Designing a minibinder against a Chryseobacterium DUF7674 protein

The target is a DUF7674 domain-containing protein from Chryseobacterium: MEKELILNLFNRIPDFKTKFDLDDDDPLFIVFGGLGTYIEELHNSKYKIVKYNIKSATIKNDQDILNIIFNYLSEIFNNDDQEIHNLINVSVWEVIPTLKHGYVIAKDFMSDLMYSEFLKNYPYENHKNDWDNENYYSEEELRRIFEPDSADL

The starting design is a 90-residue helical minibinder: SEKEKKKKGLRKFRDFLKNNPDATLEEVAREFFKNVMGKLSIEEVKEFFKIFKKIIKKAGGPNAFSDLSPEDRKELLQELIDLADKLLKE

On the target, the site includes a nonpolar stretch formed by Pro27, Phe29, Ile30, Gly33 and Gly34. Around it lie Phe20, an acidic loop carrying Asp21, Asp23 and Asp26, a helical segment from Val90 to Val95, and loops bearing Tyr52 and Trp131.

All structures and binding effects described here come from computational prediction, not laboratory measurement. Each step makes one or two substitutions in the parent sequence, meaning the best binder so far.

1. Problem: Assume Glu2 to Ser and Phe49 to His are introduced. Glu2, in helix 1, touches target Tyr52 near the like-charged Asp132; Phe49, in helix 3, covers target Ile30, Gly33 and Gly34. Is binding predicted to drop? Solution: Yes, it is. Ser2 keeps Tyr52, His49 retains only Ile30, and binder Lys5 loses its hydrogen bond to target Trp131. A smaller, polar ring may cover the glycines poorly, though either substitution could be responsible.

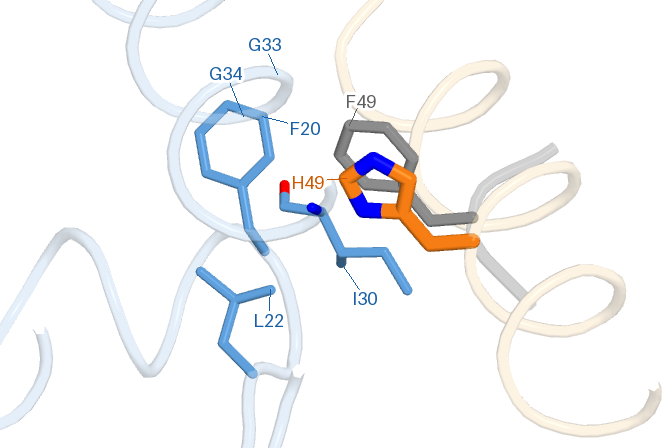
Phe49 to His beside target Ile30, Gly33 and Gly34, with the old side chain gray, the new one orange and target residues blue. Dashes in these pictures mark polar contacts in a single prediction; a bond that most other predictions lack is treated as absent in the text.

2. Problem: Arg30, in helix 2, rests against target Val90. Could Arg30 to Thr cost the binder some grip? Solution: No, the predicted grip stays about the same, and the parent sequence stands. Threonine also reaches Val90, suggesting that this contact needs neither length nor charge.

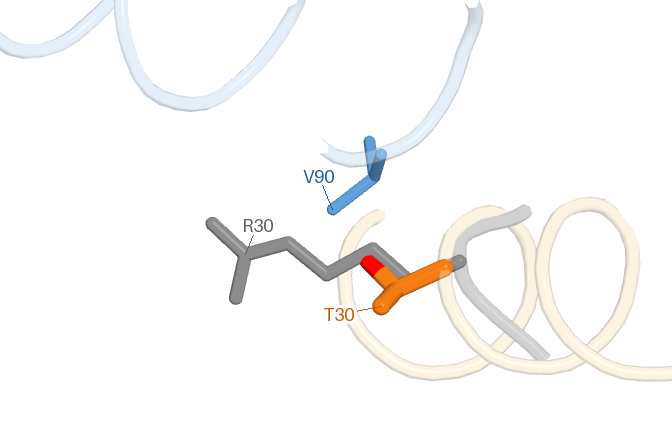
Arg30 to Thr beside target Val90.

3. Problem: Does Phe49 to Glu, replacing the ring over target Ile30, Gly33 and Gly34, improve recognition? Solution: No, predicted recognition worsens. The variant cannot be placed reliably on the target, so its contacts are unknown. Burying a carboxylate against this nonpolar patch would probably be costly.

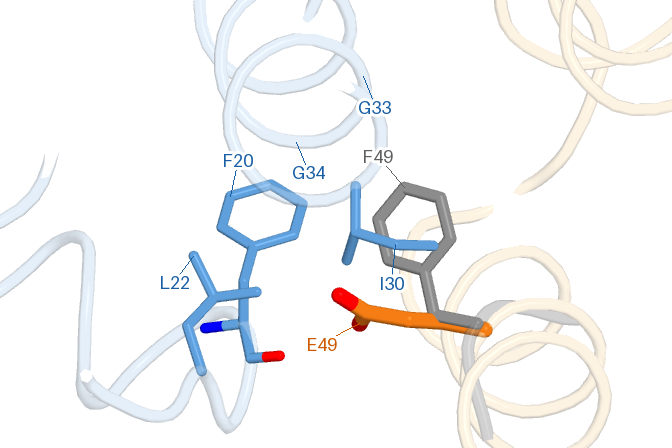
Phe49 to Glu, overlaid on the earlier design's pose, with target Ile30, Gly33 and Gly34.

4. Problem: Binder Glu2 touches target Tyr52, while Phe33, in helix 2, meets target Phe29, Gly33, Val90 and Ser91. In which direction do Glu2 to Met and Phe33 to Leu push binding? Solution: Predicted binding stays roughly put, and neither is kept. Met2 only grazes target Glu40, and Leu33 holds just Val90. These sparser contacts do not explain the level result.

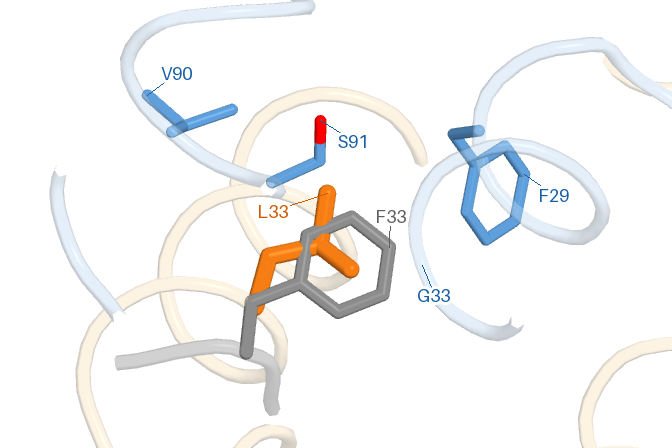
Phe33 to Leu among target Phe29, Gly33, Val90 and Ser91.

5. Problem: Assume Phe49 to Ser is introduced where the binder lies across target Ile30, Gly33 and Gly34. Is binding predicted to drop? Solution: Yes, and steeply. No dependable bound arrangement emerges. Glycines leave a helix surface open for a broad side chain to cover, and serine is probably too small and polar for the job.

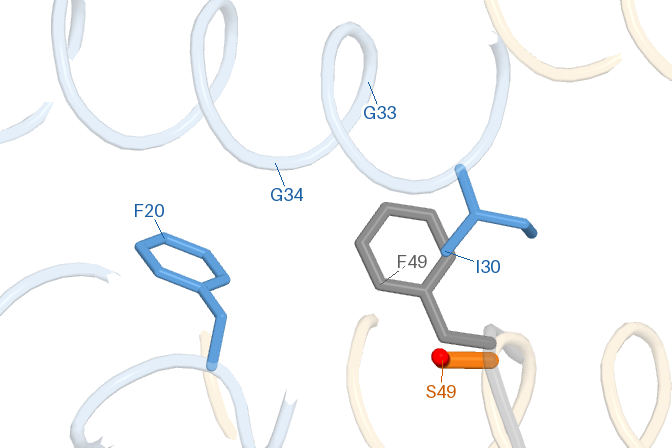
Phe49 to Ser, overlaid on the earlier design's pose, with target Phe20, Ile30, Gly33 and Gly34.

6. Problem: Gly38, in helix 2, brushes target Glu40 and Lys51. Could Gly38 to Leu loosen the binder's grip? Solution: No, the modelled grip is much as before, and glycine stays. Leucine reaches target Val95, but binder Lys5 loses target Trp131 and binder Val45 loses target Thr37. The gain and losses may cancel.

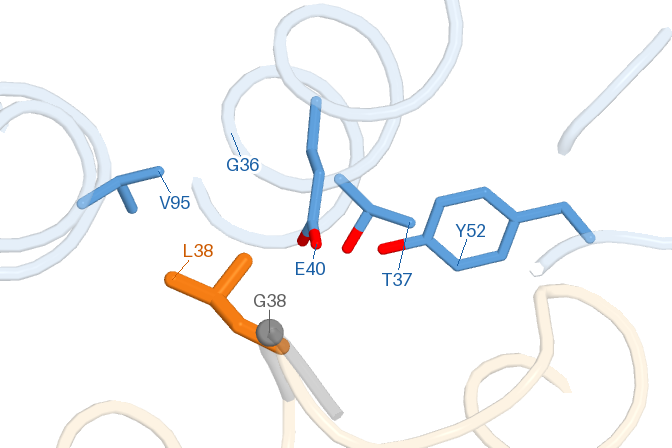
Gly38 to Leu near target Thr37, Glu40, Tyr52 and Val95.

7. Problem: Ile42, in helix 3, nestles against target Lys19, Phe20 and Glu41. Does Ile42 to His confer improved recognition? Solution: No, recognition is predicted to worsen. The variant's placement is too uncertain to assign contacts. Isoleucine plausibly suits the phenyl ring and the neighbouring side chains' carbon stems better than polar histidine does.

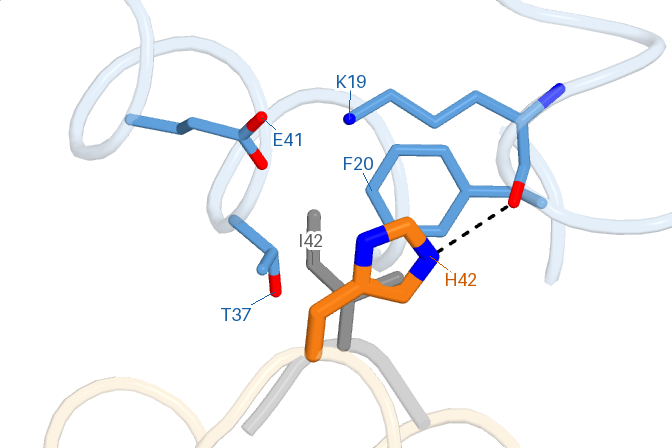
Ile42 to His with target Lys19, Phe20, Thr37 and Glu41.

8. Problem: Binder Phe33 sits among target Phe29, Gly33, Val90 and Ser91. In which direction does Phe33 to Tyr push binding? Solution: Upward in the prediction, so Tyr33 enters the parent sequence. It hydrogen-bonds to the backbone of Phe29 and trades Val90 for target Glu94 and Val95. The hydroxyl likely adds a polar anchor while the ring continues to pack.

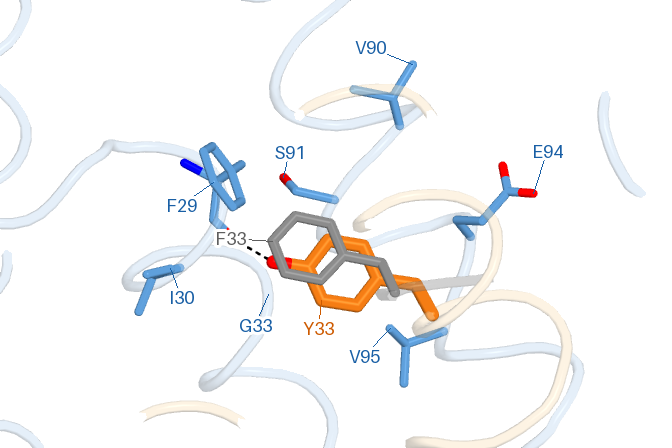
Phe33 to Tyr among target Phe29, Gly33, Ser91, Glu94 and Val95.

9. Problem: Pro62, in helix 4, only skims target Pro27. Assume Pro62 to Val is introduced: is binding predicted to drop? Solution: No, it is predicted to rise, and Val62 is carried forward. Valine leans on target Phe29, while binder Lys53 gains contact with target Ile30. Fuller coverage of the nonpolar stretch is the likely benefit.

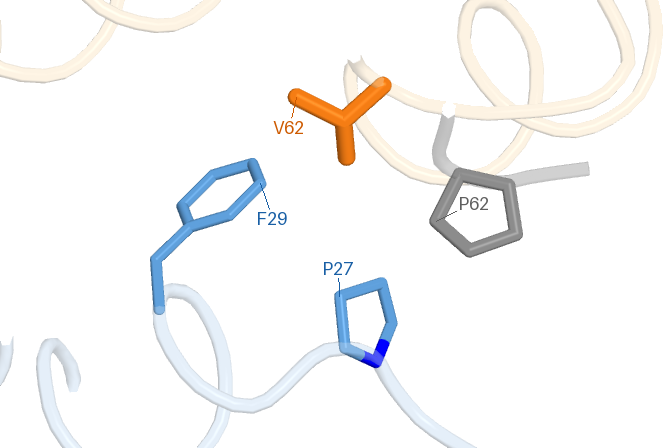
Pro62 to Val beside target Pro27 and Phe29.

10. Problem: Val45, in helix 3, now contacts target Phe20 and Thr37. Could Val45 to Ser cost the binder some grip? Solution: Yes, the predicted grip loosens greatly. Serine scarcely reaches Thr37 and leaves Phe20, and binder Tyr33 loses target Val95. New contacts from binder Met37, Phe49 and Phe52 do not compensate, suggesting that valine fills an important nonpolar space.

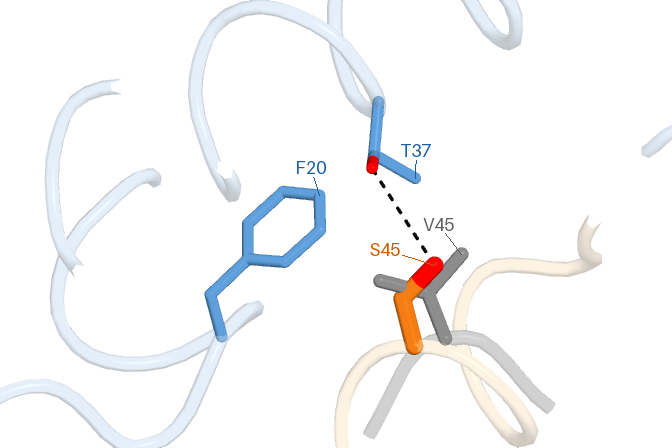
Val45 to Ser beside target Phe20 and Thr37.

11. Problem: Lys34, in helix 2, makes glancing contact with target Glu94 and Thr98. Does Lys34 to Arg improve recognition? Solution: No, computed recognition is essentially unaffected, and lysine remains. Arginine forms a salt bridge with Glu94, while binder Met37 loses target Val95. That loss, or competition from water, may offset the new charge pair.

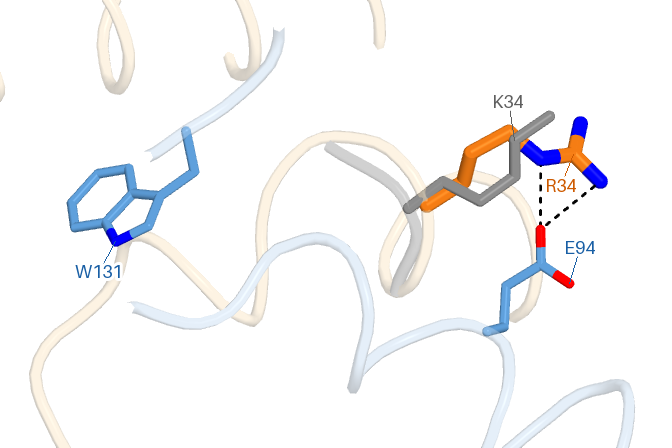
Lys34 to Arg with target Glu94 and Trp131.

12. Problem: Lys5, in helix 1, now touches target Tyr136; binder Tyr33 hydrogen-bonds to target Phe29 and contacts Gly33, Ser91 and Val95. Which way do Lys5 to Phe and Tyr33 to Asn push binding? Solution: Neither way appreciably, by prediction, so the parent sequence stands. Phe5 lies against target Asp130, Trp131 and Asp132. Asn33 hydrogen-bonds to the backbone of target Val90 and keeps Val95. Added packing, including from binder Ile42 and Phe52, may balance the missing ring, but the two substitutions cannot be separated.

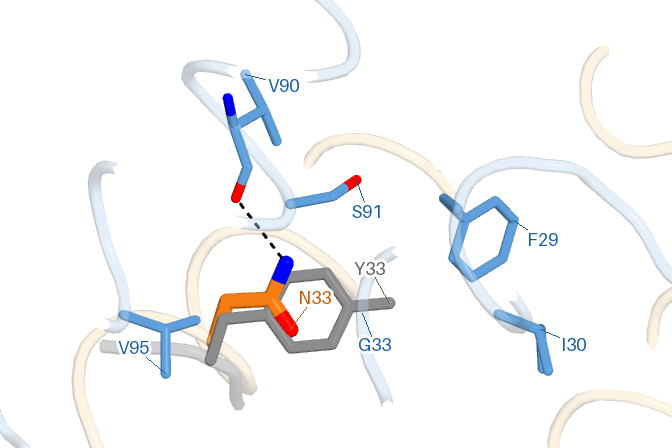
Tyr33 to Asn among target Phe29, Gly33, Val90, Ser91 and Val95.

13. Problem: Assume Met37 to Arg and Lys39 to Tyr are introduced in helix 2. Met37 touches target Gly33 and Val95 and makes a backbone hydrogen bond to target Thr37; Lys39 rests on target Trp131. Is binding predicted to drop? Solution: No, it is predicted to rise sharply, and both join the parent sequence. Arg37 hydrogen-bonds to the backbones of target Gly33 and Ser91, lies along Gly36, Thr37 and Val95, and forms a salt bridge with Glu94. Binder Tyr39 and Gly38 make backbone hydrogen bonds to target Tyr52 and Lys51, respectively. Some contacts disappear, including a salt bridge from binder Glu2 to target Lys100. Arginine plausibly helps by bridging two target helices, but the credit belongs to the pair.

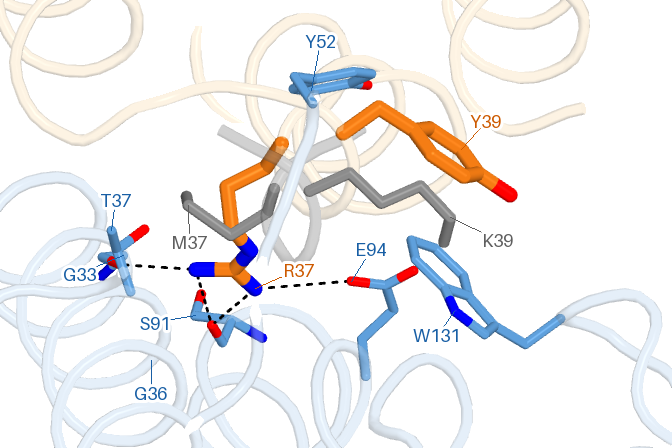
Met37 to Arg and Lys39 to Tyr with target Gly33, Tyr52, Ser91, Glu94 and Trp131.

14. Problem: Binder Glu2 now touches target Tyr52 and hydrogen-bonds to its backbone, while binder Arg30 meets target Val90. Could Glu2 to Gln and Arg30 to Gln weaken the grip? Solution: No, the expected grip hardly changes, and neither is adopted. Both packing contacts survive, and Gln2 hydrogen-bonds to target Asp132 instead. Charge seems to matter little at these positions.

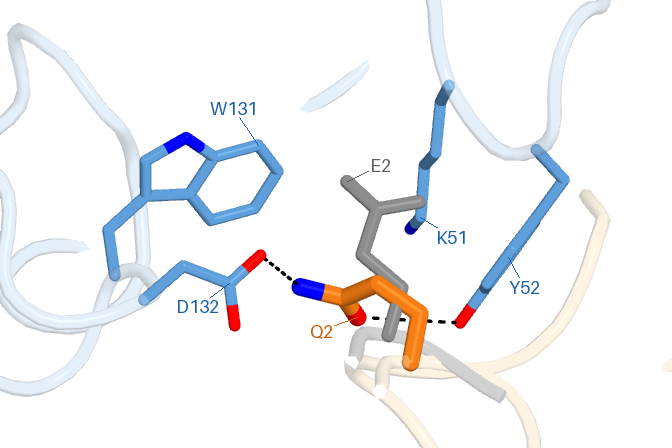
Glu2 to Gln near target Lys51, Tyr52, Trp131 and Asp132.

15. Problem: Binder Tyr33 hydrogen-bonds to the backbone of target Phe29 and contacts Gly33 and Ser91. Does Tyr33 to Gln confer improved recognition? Solution: No, predicted recognition becomes far worse. Glutamine engages only Ser91, through packing and a hydrogen bond to its backbone. Despite some gains nearby, binder Arg37 loses target Val95, and binder Ile42 loses target Lys19 and Phe20. The ring may help seat this interface. Leucine and asparagine are tolerated in earlier steps, but each comes with a second substitution and without Arg37.

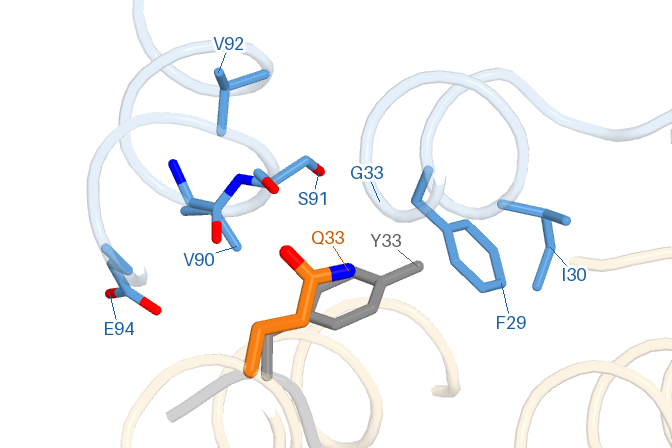
Tyr33 to Gln among target Phe29, Gly33, Ser91 and Glu94.

16. Problem: Ser1, at the binder's amino terminus, lightly brushes target Asp132. In which direction does Ser1 to Lys push binding? Solution: Predicted binding stays about level, and serine is retained. Lysine finds no lasting partner, perhaps because the chain end is too mobile to hold a salt bridge.

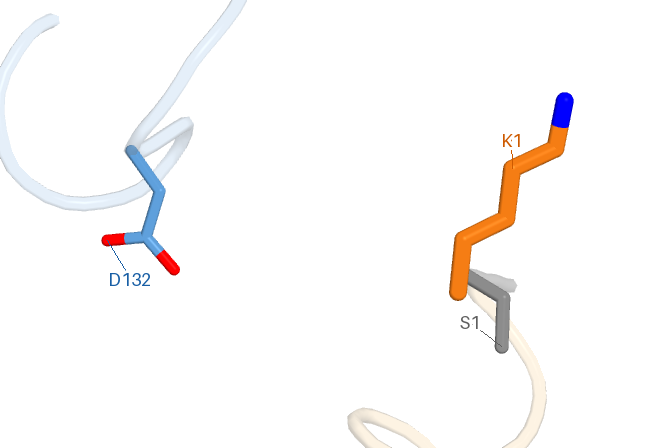
Ser1 to Lys with target Asp132.

The best design comes from step 13 and carries Phe33 to Tyr, Met37 to Arg, Lys39 to Tyr and Pro62 to Val. It is predicted to bind far better than the starting design, with a confidently modelled interface.

Its sequence is: SEKEKKKKGLRKFRDFLKNNPDATLEEVAREFYKNVRGYLSIEEVKEFFKIFKKIIKKAGGVNAFSDLSPEDRKELLQELIDLADKLLKE

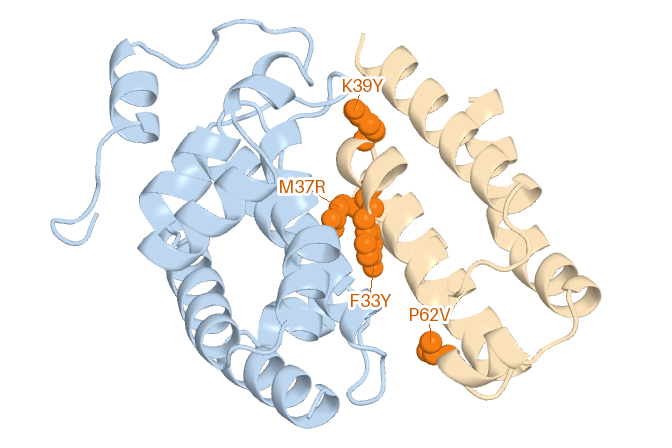
The final complex, with the target pale blue, the binder pale orange and side chains that differ from the start as orange spheres.

Against this target, the predictions favor a nonpolar core on the binder: Phe49 over target Ile30, Gly33 and Gly34, Ile42 and Val45 near target Phe20, and Val62 against target Pro27 and Phe29. Beside that core, they favor side chains that both pack and hydrogen-bond to the target's backbone, namely Tyr33 and Arg37, the latter tested only alongside Tyr39. Binder Lys46 and Lys53 pair with the target's acidic loop in the model, although no step tests them.

The substitutions tried at binder positions 1, 2, 5, 30, 34 and 38 bring no evident predicted gain, even when they add a contact. The predictions argue against polar or charged replacements at 42, 45 and 49, and against exchanging Tyr33 for glutamine.